# Reading the interface between a minibinder and a UspA domain

The target is a UspA domain-containing protein from Actinomycetota: MTRPVLVGWSGSEVSNRAVEVAAGFAERRGVALRVVLGWDFLDQPGYEFDPQITPEKVQKTLERAVVAVRERHPSVLITCEALMGWAPAVVTEAAEFADLLVLGRSDKTKGHFGDWSPDVLVRRVRVPVVYVP

The starting design is a minibinder of 74 residues: MRRDKVLLEIVERIGDPFIYIIIGEDGLDAWVEDRGEVRPMSPEEVVEFLRTNFSDIYEKYRIEEILRRQRRRR

Backbone model:
Amino acid sequence: MTRPVLVGWSGSEVSNRAVEVAAGFAERRGVALRVVLGWDFLDQPGYEFDPQITPEKVQKTLERAVVAVRERHPSVLITCEALMGWAPAVVTEAAEFADLLVLGRSDKTKGHFGDWSPDVLVRRVRVPVVYVP
Amino acid sequence: MRRDKVLLEIVERIGDPFIYIIIGEDGLDAWVEDRGEVRPMSPEEVVEFLRTNFSDIYEKYRIEEILRRQRRRR
Repeated sequence: MTRPVLVGWSGSEVSNRAVEVAAGFAERRGVALRVVLGWDFLDQPGYEFDPQITPEKVQKTLERAVVAVRERHPSVLITCEALMGWAPAVVTEAAEFADLLVLGRSDKTKGHFGDWSPDVLVRRVRVPVVYVP
Repeated sequence: MRRDKVLLEIVERIGDPFIYIIIGEDGLDAWVEDRGEVRPMSPEEVVEFLRTNFSDIYEKYRIEEILRRQRRRR
């Protein structure tokens, strides 16, 4: 029984780099990678705004974002879930079941972890946090 | 250390204290914060911590090479 490496994705380039780095950690540790996206109608991934957004569209966007990562890391089981909610809360709750949390440092969308200091985040989670620039 | 030279940051709670490690292209900054007091970690302490707890990071970022670059700059 193993806990996955967890990574937050937001649609930003820094979060893409975070997913790639996290996949490498999962590979070296021999565990799965769990990719989560916390989103809502006003805080959509990779878009300015889509008034026709649906959970299915968001999930497909996330699935597309990991296609190349799966190809580069074929031995890593990668799961991805788009979860409606405030991104810090989504990630904090998911971290309860993770071995390591990986985040992009300069992920600065409204309602995301973008400007949070490492010591604020560490107070809310019980696993190590790795920030990727 | 300049923000654009940072490769990775690690933060971990080890009881009351927190460990912070910033890995950069040209060096490493690491410290322990314990109830508001901040103490730097020696290069030997940070190497042992990373080798023990984050061997994947230790290998991937070639920490000894970074420390050699940091020593040459002193």

The site centers on a target strand containing V129, V130 and Y131. On one side lies a helix bearing F25, R28 and R29, and on the other a helix bearing P118, D119, V122 and R123. The binder's first strand pairs with the target strand through backbone hydrogen bonds, from binder E9 to target Y131 and from binder V11 to target V129.

All structures and binding effects here are computed, not measured. Each variant edits the running best, initially the starting design, and is compared with it.

## The paired strand and its flanks

Variant 1 is L7I/Y20F/D56L, and computed binding goes down sharply. No reliable pose emerges, so only the old contacts can guide us. Binder L7 and Y20 merely graze the target, while D56, in helix 2, lies against target R28 and forms a salt bridge with R29. Leucine cannot make that bridge, a plausible cost, although the edits are not separated.

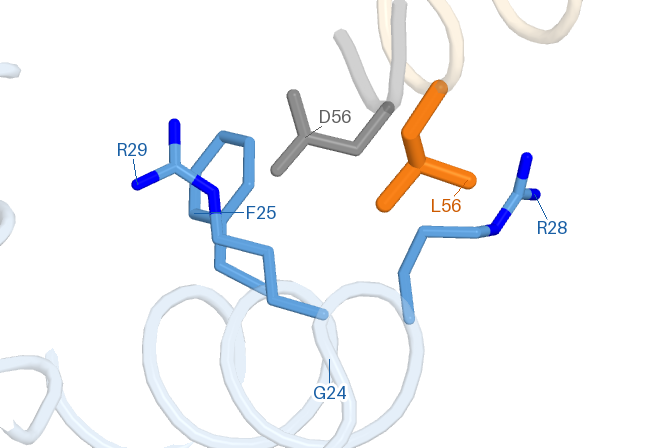
D56L near target F25, R28 and R29, with the old side chain gray, the new one orange and target residues blue. Each close-up shows one of several predicted models, with close polar atoms joined by dashes; the text counts only contacts that most of the models share.

Variant 2 makes Y20L alone. Computed binding falls a long way, and the binder's placement becomes uncertain. The tyrosine, on strand 2, only brushes target P118 and D119, so its contacts hardly explain the loss. Its ring may support the binder's own fold.

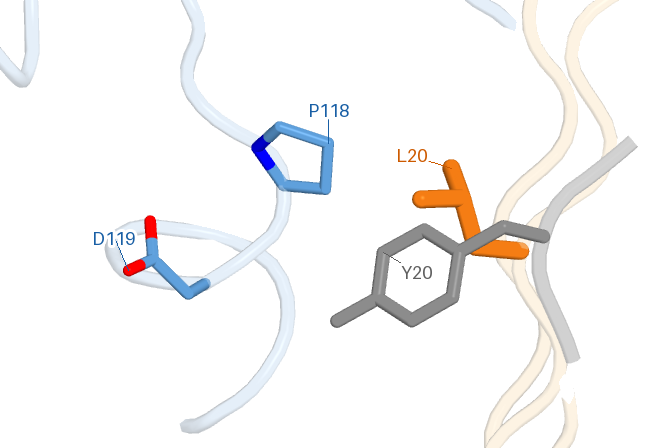
Y20L beside target P118 and D119.

With E9M/F18W/F54N, variant 3, computed binding drops steeply and there is no trustworthy pose. Binder E9 had packed against target R105 and Y131, pairing its charge with R105; F18 had touched target V122, and F54 target P128. Losing a charge pair, enlarging one ring and replacing another with a polar group could each contribute.

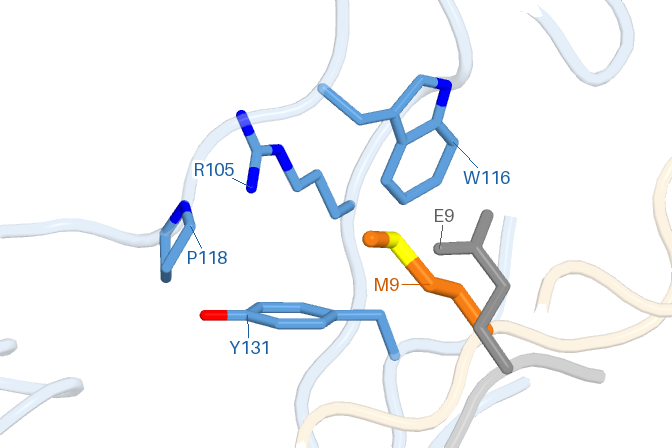
E9M among target R105, W116, P118 and Y131.

Variant 4, E9L/I10F/F18Y, sends computed binding far down, again without a dependable pose. Binder I10 had only skimmed target V129 and V130, and tyrosine adds a hydroxyl to the ring that met target V122. Like methionine, leucine at position 9 cannot pair with target R105. That shared loss is suggestive, but position 9 is never edited alone.

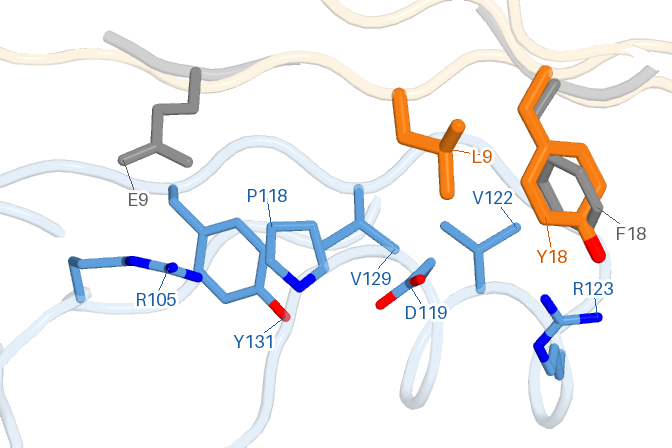
E9L and F18Y, with the variant laid onto the earlier design's pose, near target R105, V122, R123 and Y131.

## Helix 3, strand 2 and the loop at P128

Variant 5 is E64D, and computed binding goes up. Neither glutamate nor the shorter aspartate at this helix 3 position keeps a steady contact with the target. Elsewhere, binder E59 gains a salt bridge with target R28, so the effect is probably indirect, perhaps through how the binder's helices settle. E64D enters the running best.

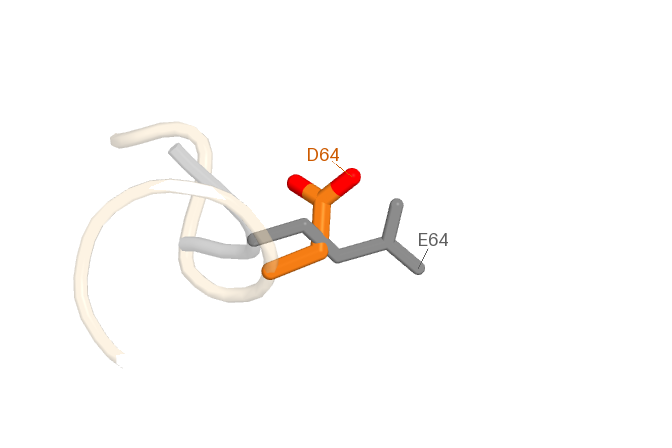
E64D, with no target residue close enough to be drawn.

F18N, variant 6, takes computed binding down a great deal. In the running best, the phenylalanine rests on target V122 and R123; the small, polar asparagine holds neither. Binder E59 also loses its bridge to target R28, and binder K60 approaches that arginine, positive against positive. In this background, removing the ring seems to unsettle both flanks.

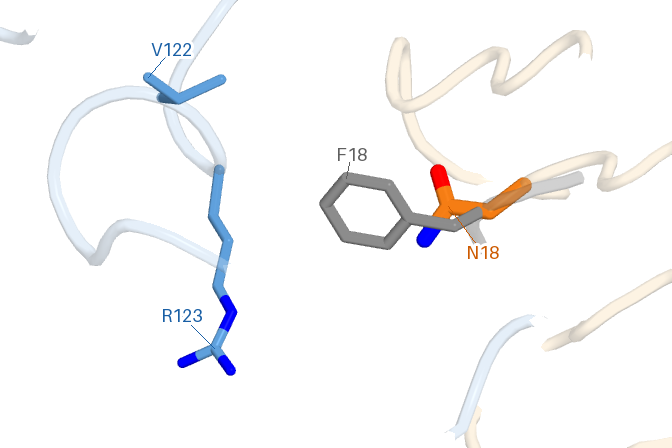
F18N beside target V122 and R123.

Variant 7 combines E12R/F18N/F54L, and computed binding is much lower. Binder position 12 lets go of target P128, and N18 again has no steady partner, while L54 still reaches P128. New packing of binder R13, I14 and Y61 against target V122, R126 and F25, respectively, does not compensate. Since F18N alone is already costly here, we cannot judge the other edits.

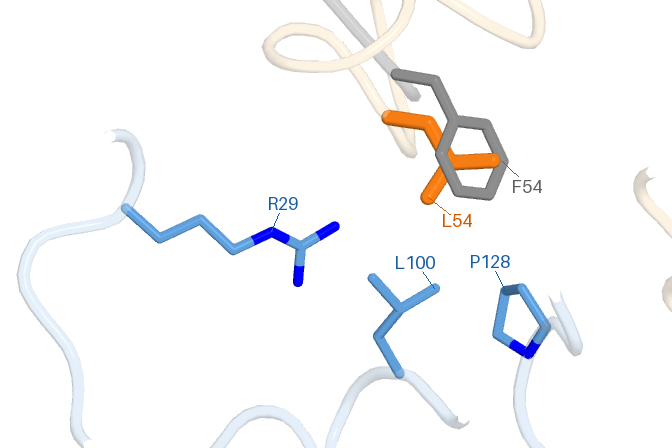
F54L near target R29, L100 and P128.

## The target helix bearing F25 and R28

Variant 8 makes K60I, and computed binding rises. The lysine in helix 2 scarcely reached target F25, whereas isoleucine packs against both F25 and R28. A branched hydrocarbon suits an aromatic ring and the nonpolar stem of an arginine, and it removes a positive charge near R28, which probably helps. Binder Y61 also reaches F25, and binder R3 gains a salt bridge with target D107. K60I is carried forward alongside E64D.

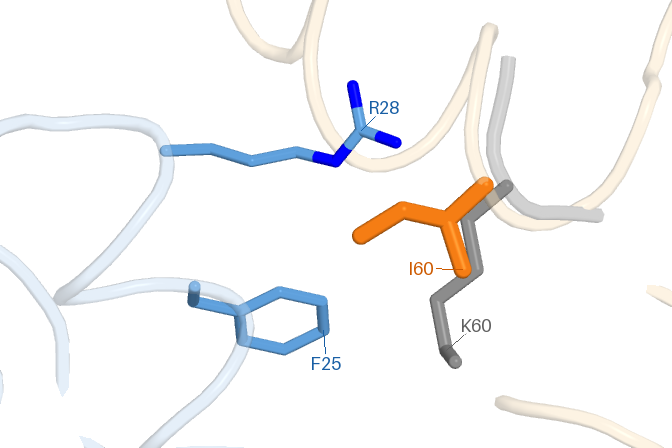
K60I beside target F25 and R28.

For variant 9, L8I/F18N/Y20F, computed binding goes down heavily. On the paired strand, binder position 8 keeps target V130 and trades V132 for F25. On strand 2, N18 gives up target V122 and R123, and F20 lacks the hydrogen bond that Y20 makes to target D119 in the running best. The R3 bridge and Y61 packing also disappear. Strand 2 losing its hold may outweigh new contacts from binder F54 and D56.

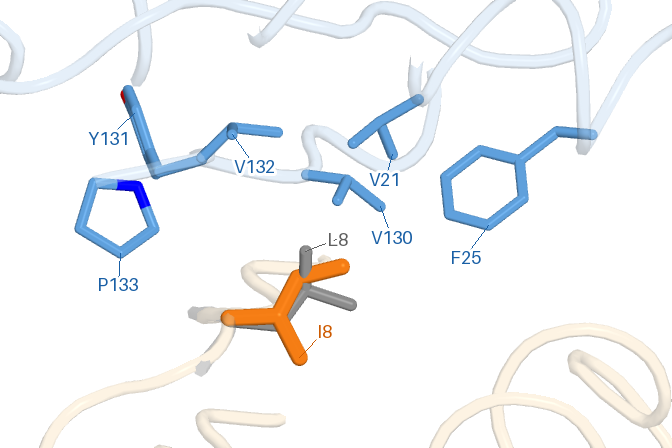
L8I among target F25, V130, Y131 and V132.

Variant 10, E59L, lowers computed binding drastically. The glutamate bridged to target R28, while leucine finds no lasting contact, and the binder's R3 bridge goes too. Compare the neighboring position 60: there a hydrocarbon packs against R28, but position 59 appears to need a charge that meets the arginine's tip.

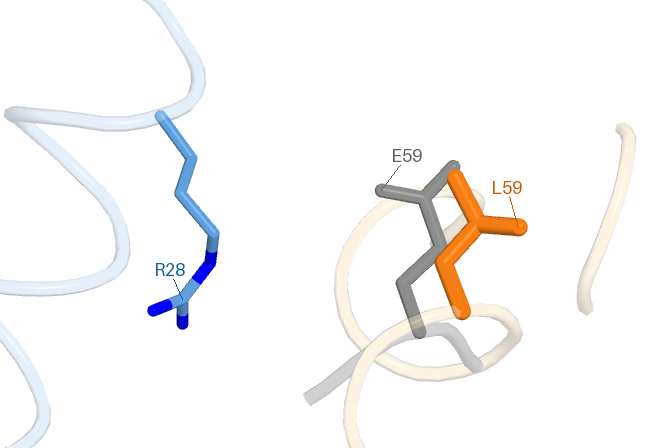
E59L beside target R28.

Computed binding plunges in variant 11, R3N/L8M/D56P, leaving no credible pose. Binder R3 had bridged to target D107, though close to the like-charged R105, and L8 had packed against target V130 and V132. Proline removes the binder's D56 bridge to target R29 and may distort helix 2. Both variants that replace D56 lose their pose, but each includes other edits.

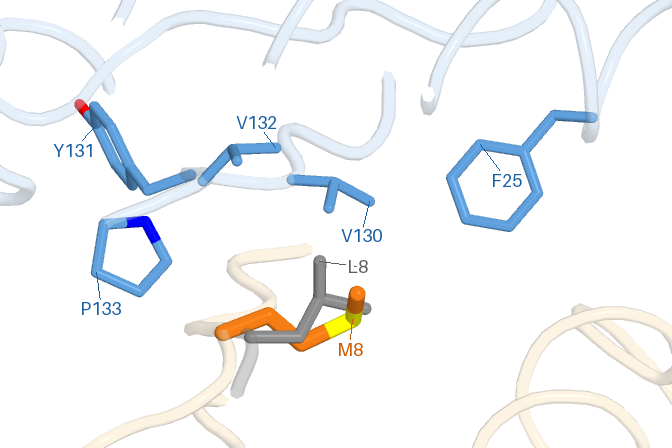
L8M near target F25, V130, V132 and P133.

## Strands 1 and 2

Variant 12 is E12R/Y20K/F54L, and computed binding goes far down. Binder R12 lies against target V127 and P128, and L54 keeps P128. Lysine at position 20, however, exchanges the hydrogen bond to target D119 for a place near positively charged target R105. Repulsion is a reasonable suspect, though not an isolated one. Binder R3 and L8 also lose target D107 and V132, respectively.

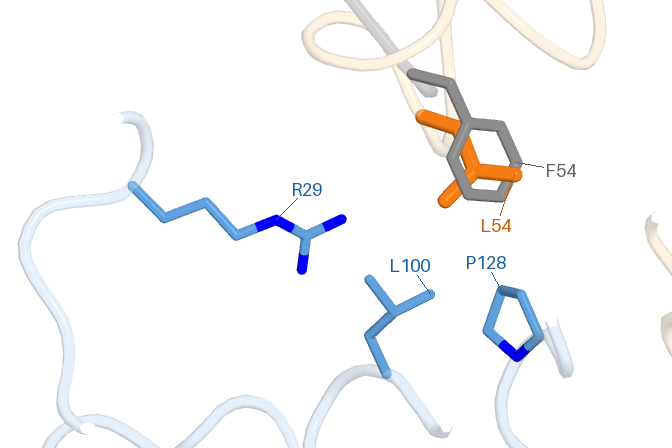
F54L with target R29, L100 and P128.

In variant 13, L8I/P17A/F18N, computed binding goes up. Binder I8 again packs against target F25 and V130. A17, like the proline before it, has no stable target contact, but N18 now touches target V122. Binder V11 adds packing against target V129, while Y61 leaves F25. All three edits join the running best.

Compare variant 9, which shares L8I/F18N but keeps P17 and changes Y20. Proline restricts the backbone and lacks an amide hydrogen, so alanine may let strand 2 settle differently and accommodate asparagine. This remains an inference, since P17A is never tested alone.

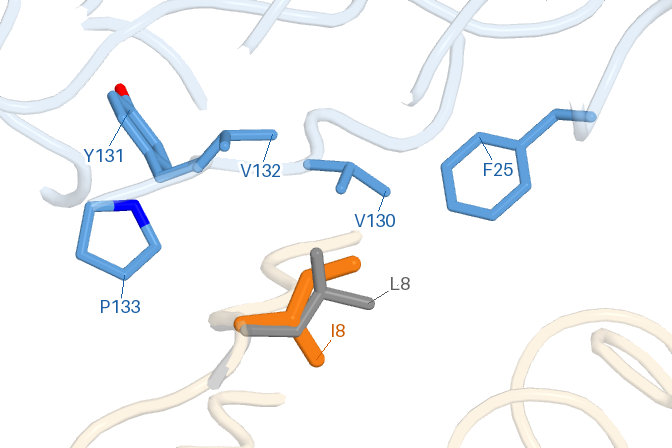
L8I against target F25, V130 and Y131.

Variant 14 makes Y20F alone, and computed binding stays about level. The hydrogen bond to target D119 is lost, but the ring packs against target P118 and V122, apparently an even trade. Together with Y20L in the starting design, this suggests that the ring matters more than its hydroxyl. The running best keeps tyrosine.

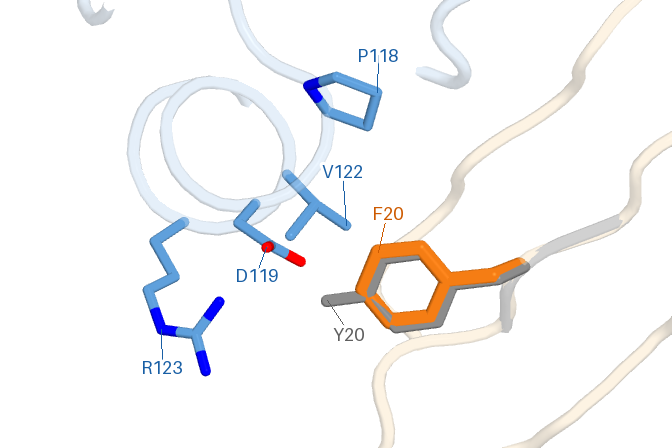
Y20F among target P118, D119, V122 and R123.

## Helix 2 and the loop before it

With F54Y, variant 15, computed binding goes down. Either ring in this binder loop packs against target P128, so the contacts leave the decline unexplained. The added hydroxyl may be awkward to accommodate in a largely nonpolar spot.

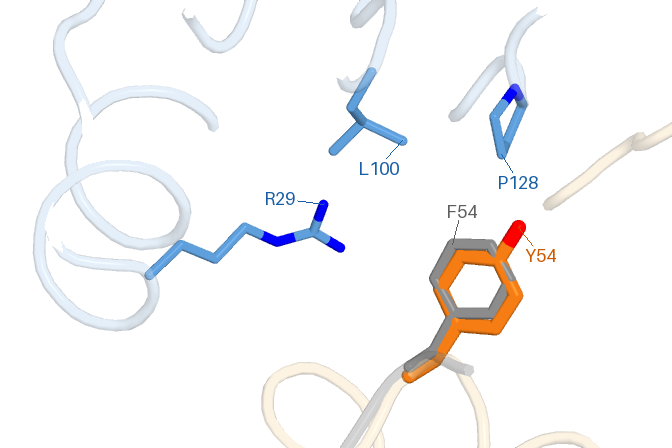
F54Y near target R29, L100 and P128.

Variant 16 is I57T, and computed binding drops sharply. Isoleucine packed against target F25; the smaller, more polar threonine makes no steady contact. Other contacts rearrange: binder I8 loses target F25, E9 loses its packing on Y131, and V11 shifts its packing from V129 to Y131. Binder F54 gains target L100 and V130. I57 thus seems to help position the whole binder.

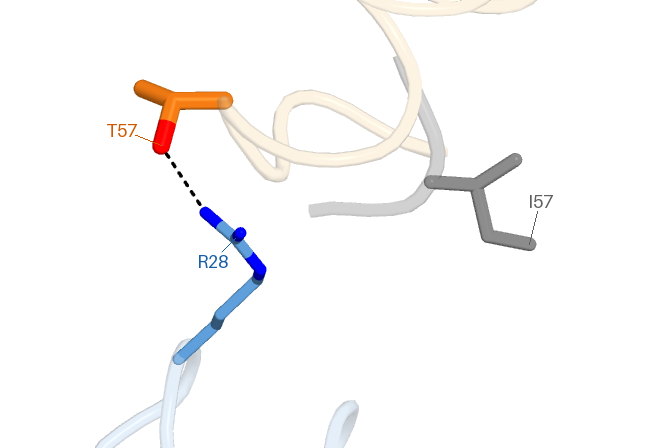
I57T near target R28, with the old binder laid onto the new pose.

## What this target wants

The best design overall is variant 13, which carries L8I/P17A/F18N/K60I/E64D. Its computed binding is far above that of the start, and its interface is predicted with confidence.

Its sequence is: MRRDKVLIEIVERIGDANIYIIIGEDGLDAWVEDRGEVRPMSPEEVVEFLRTNFSDIYEIYRIDEILRRQRRRR

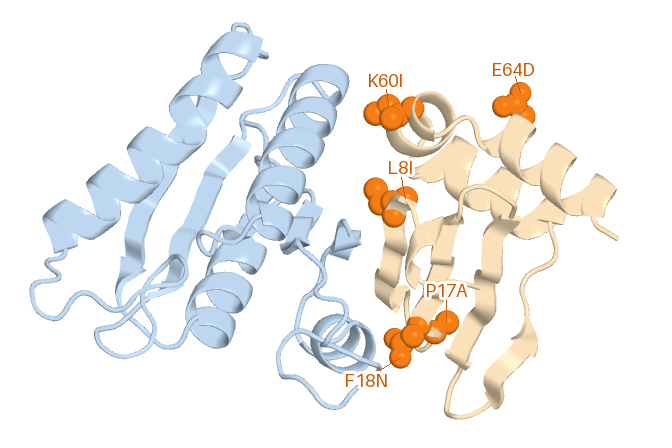
The final complex, with the target pale blue, the binder pale orange and the side chains that differ from the start as orange spheres.

The predictions favor a binder strand paired with target V129 and Y131 through the backbones of V11 and E9. Beside it, they favor nonpolar cover for target F25 from binder I8, I57 and I60, and a phenylalanine at position 54 against target P128. Acidic side chains meet the target's arginines: binder E59 with R28, D56 with R29, E9 with R105 and E33 with R123. Of these, only E59 is tested by a single edit.

On strand 2, the predictions favor an aromatic ring at position 20, and asparagine at 18 only in the company of I8 and A17. They also prefer aspartate to glutamate at 64, away from the target. They argue against a smaller polar residue at 57, a hydroxyl on the ring at 54, loss of the acid at 59 and, more tentatively, positive charges near target R28 or R105.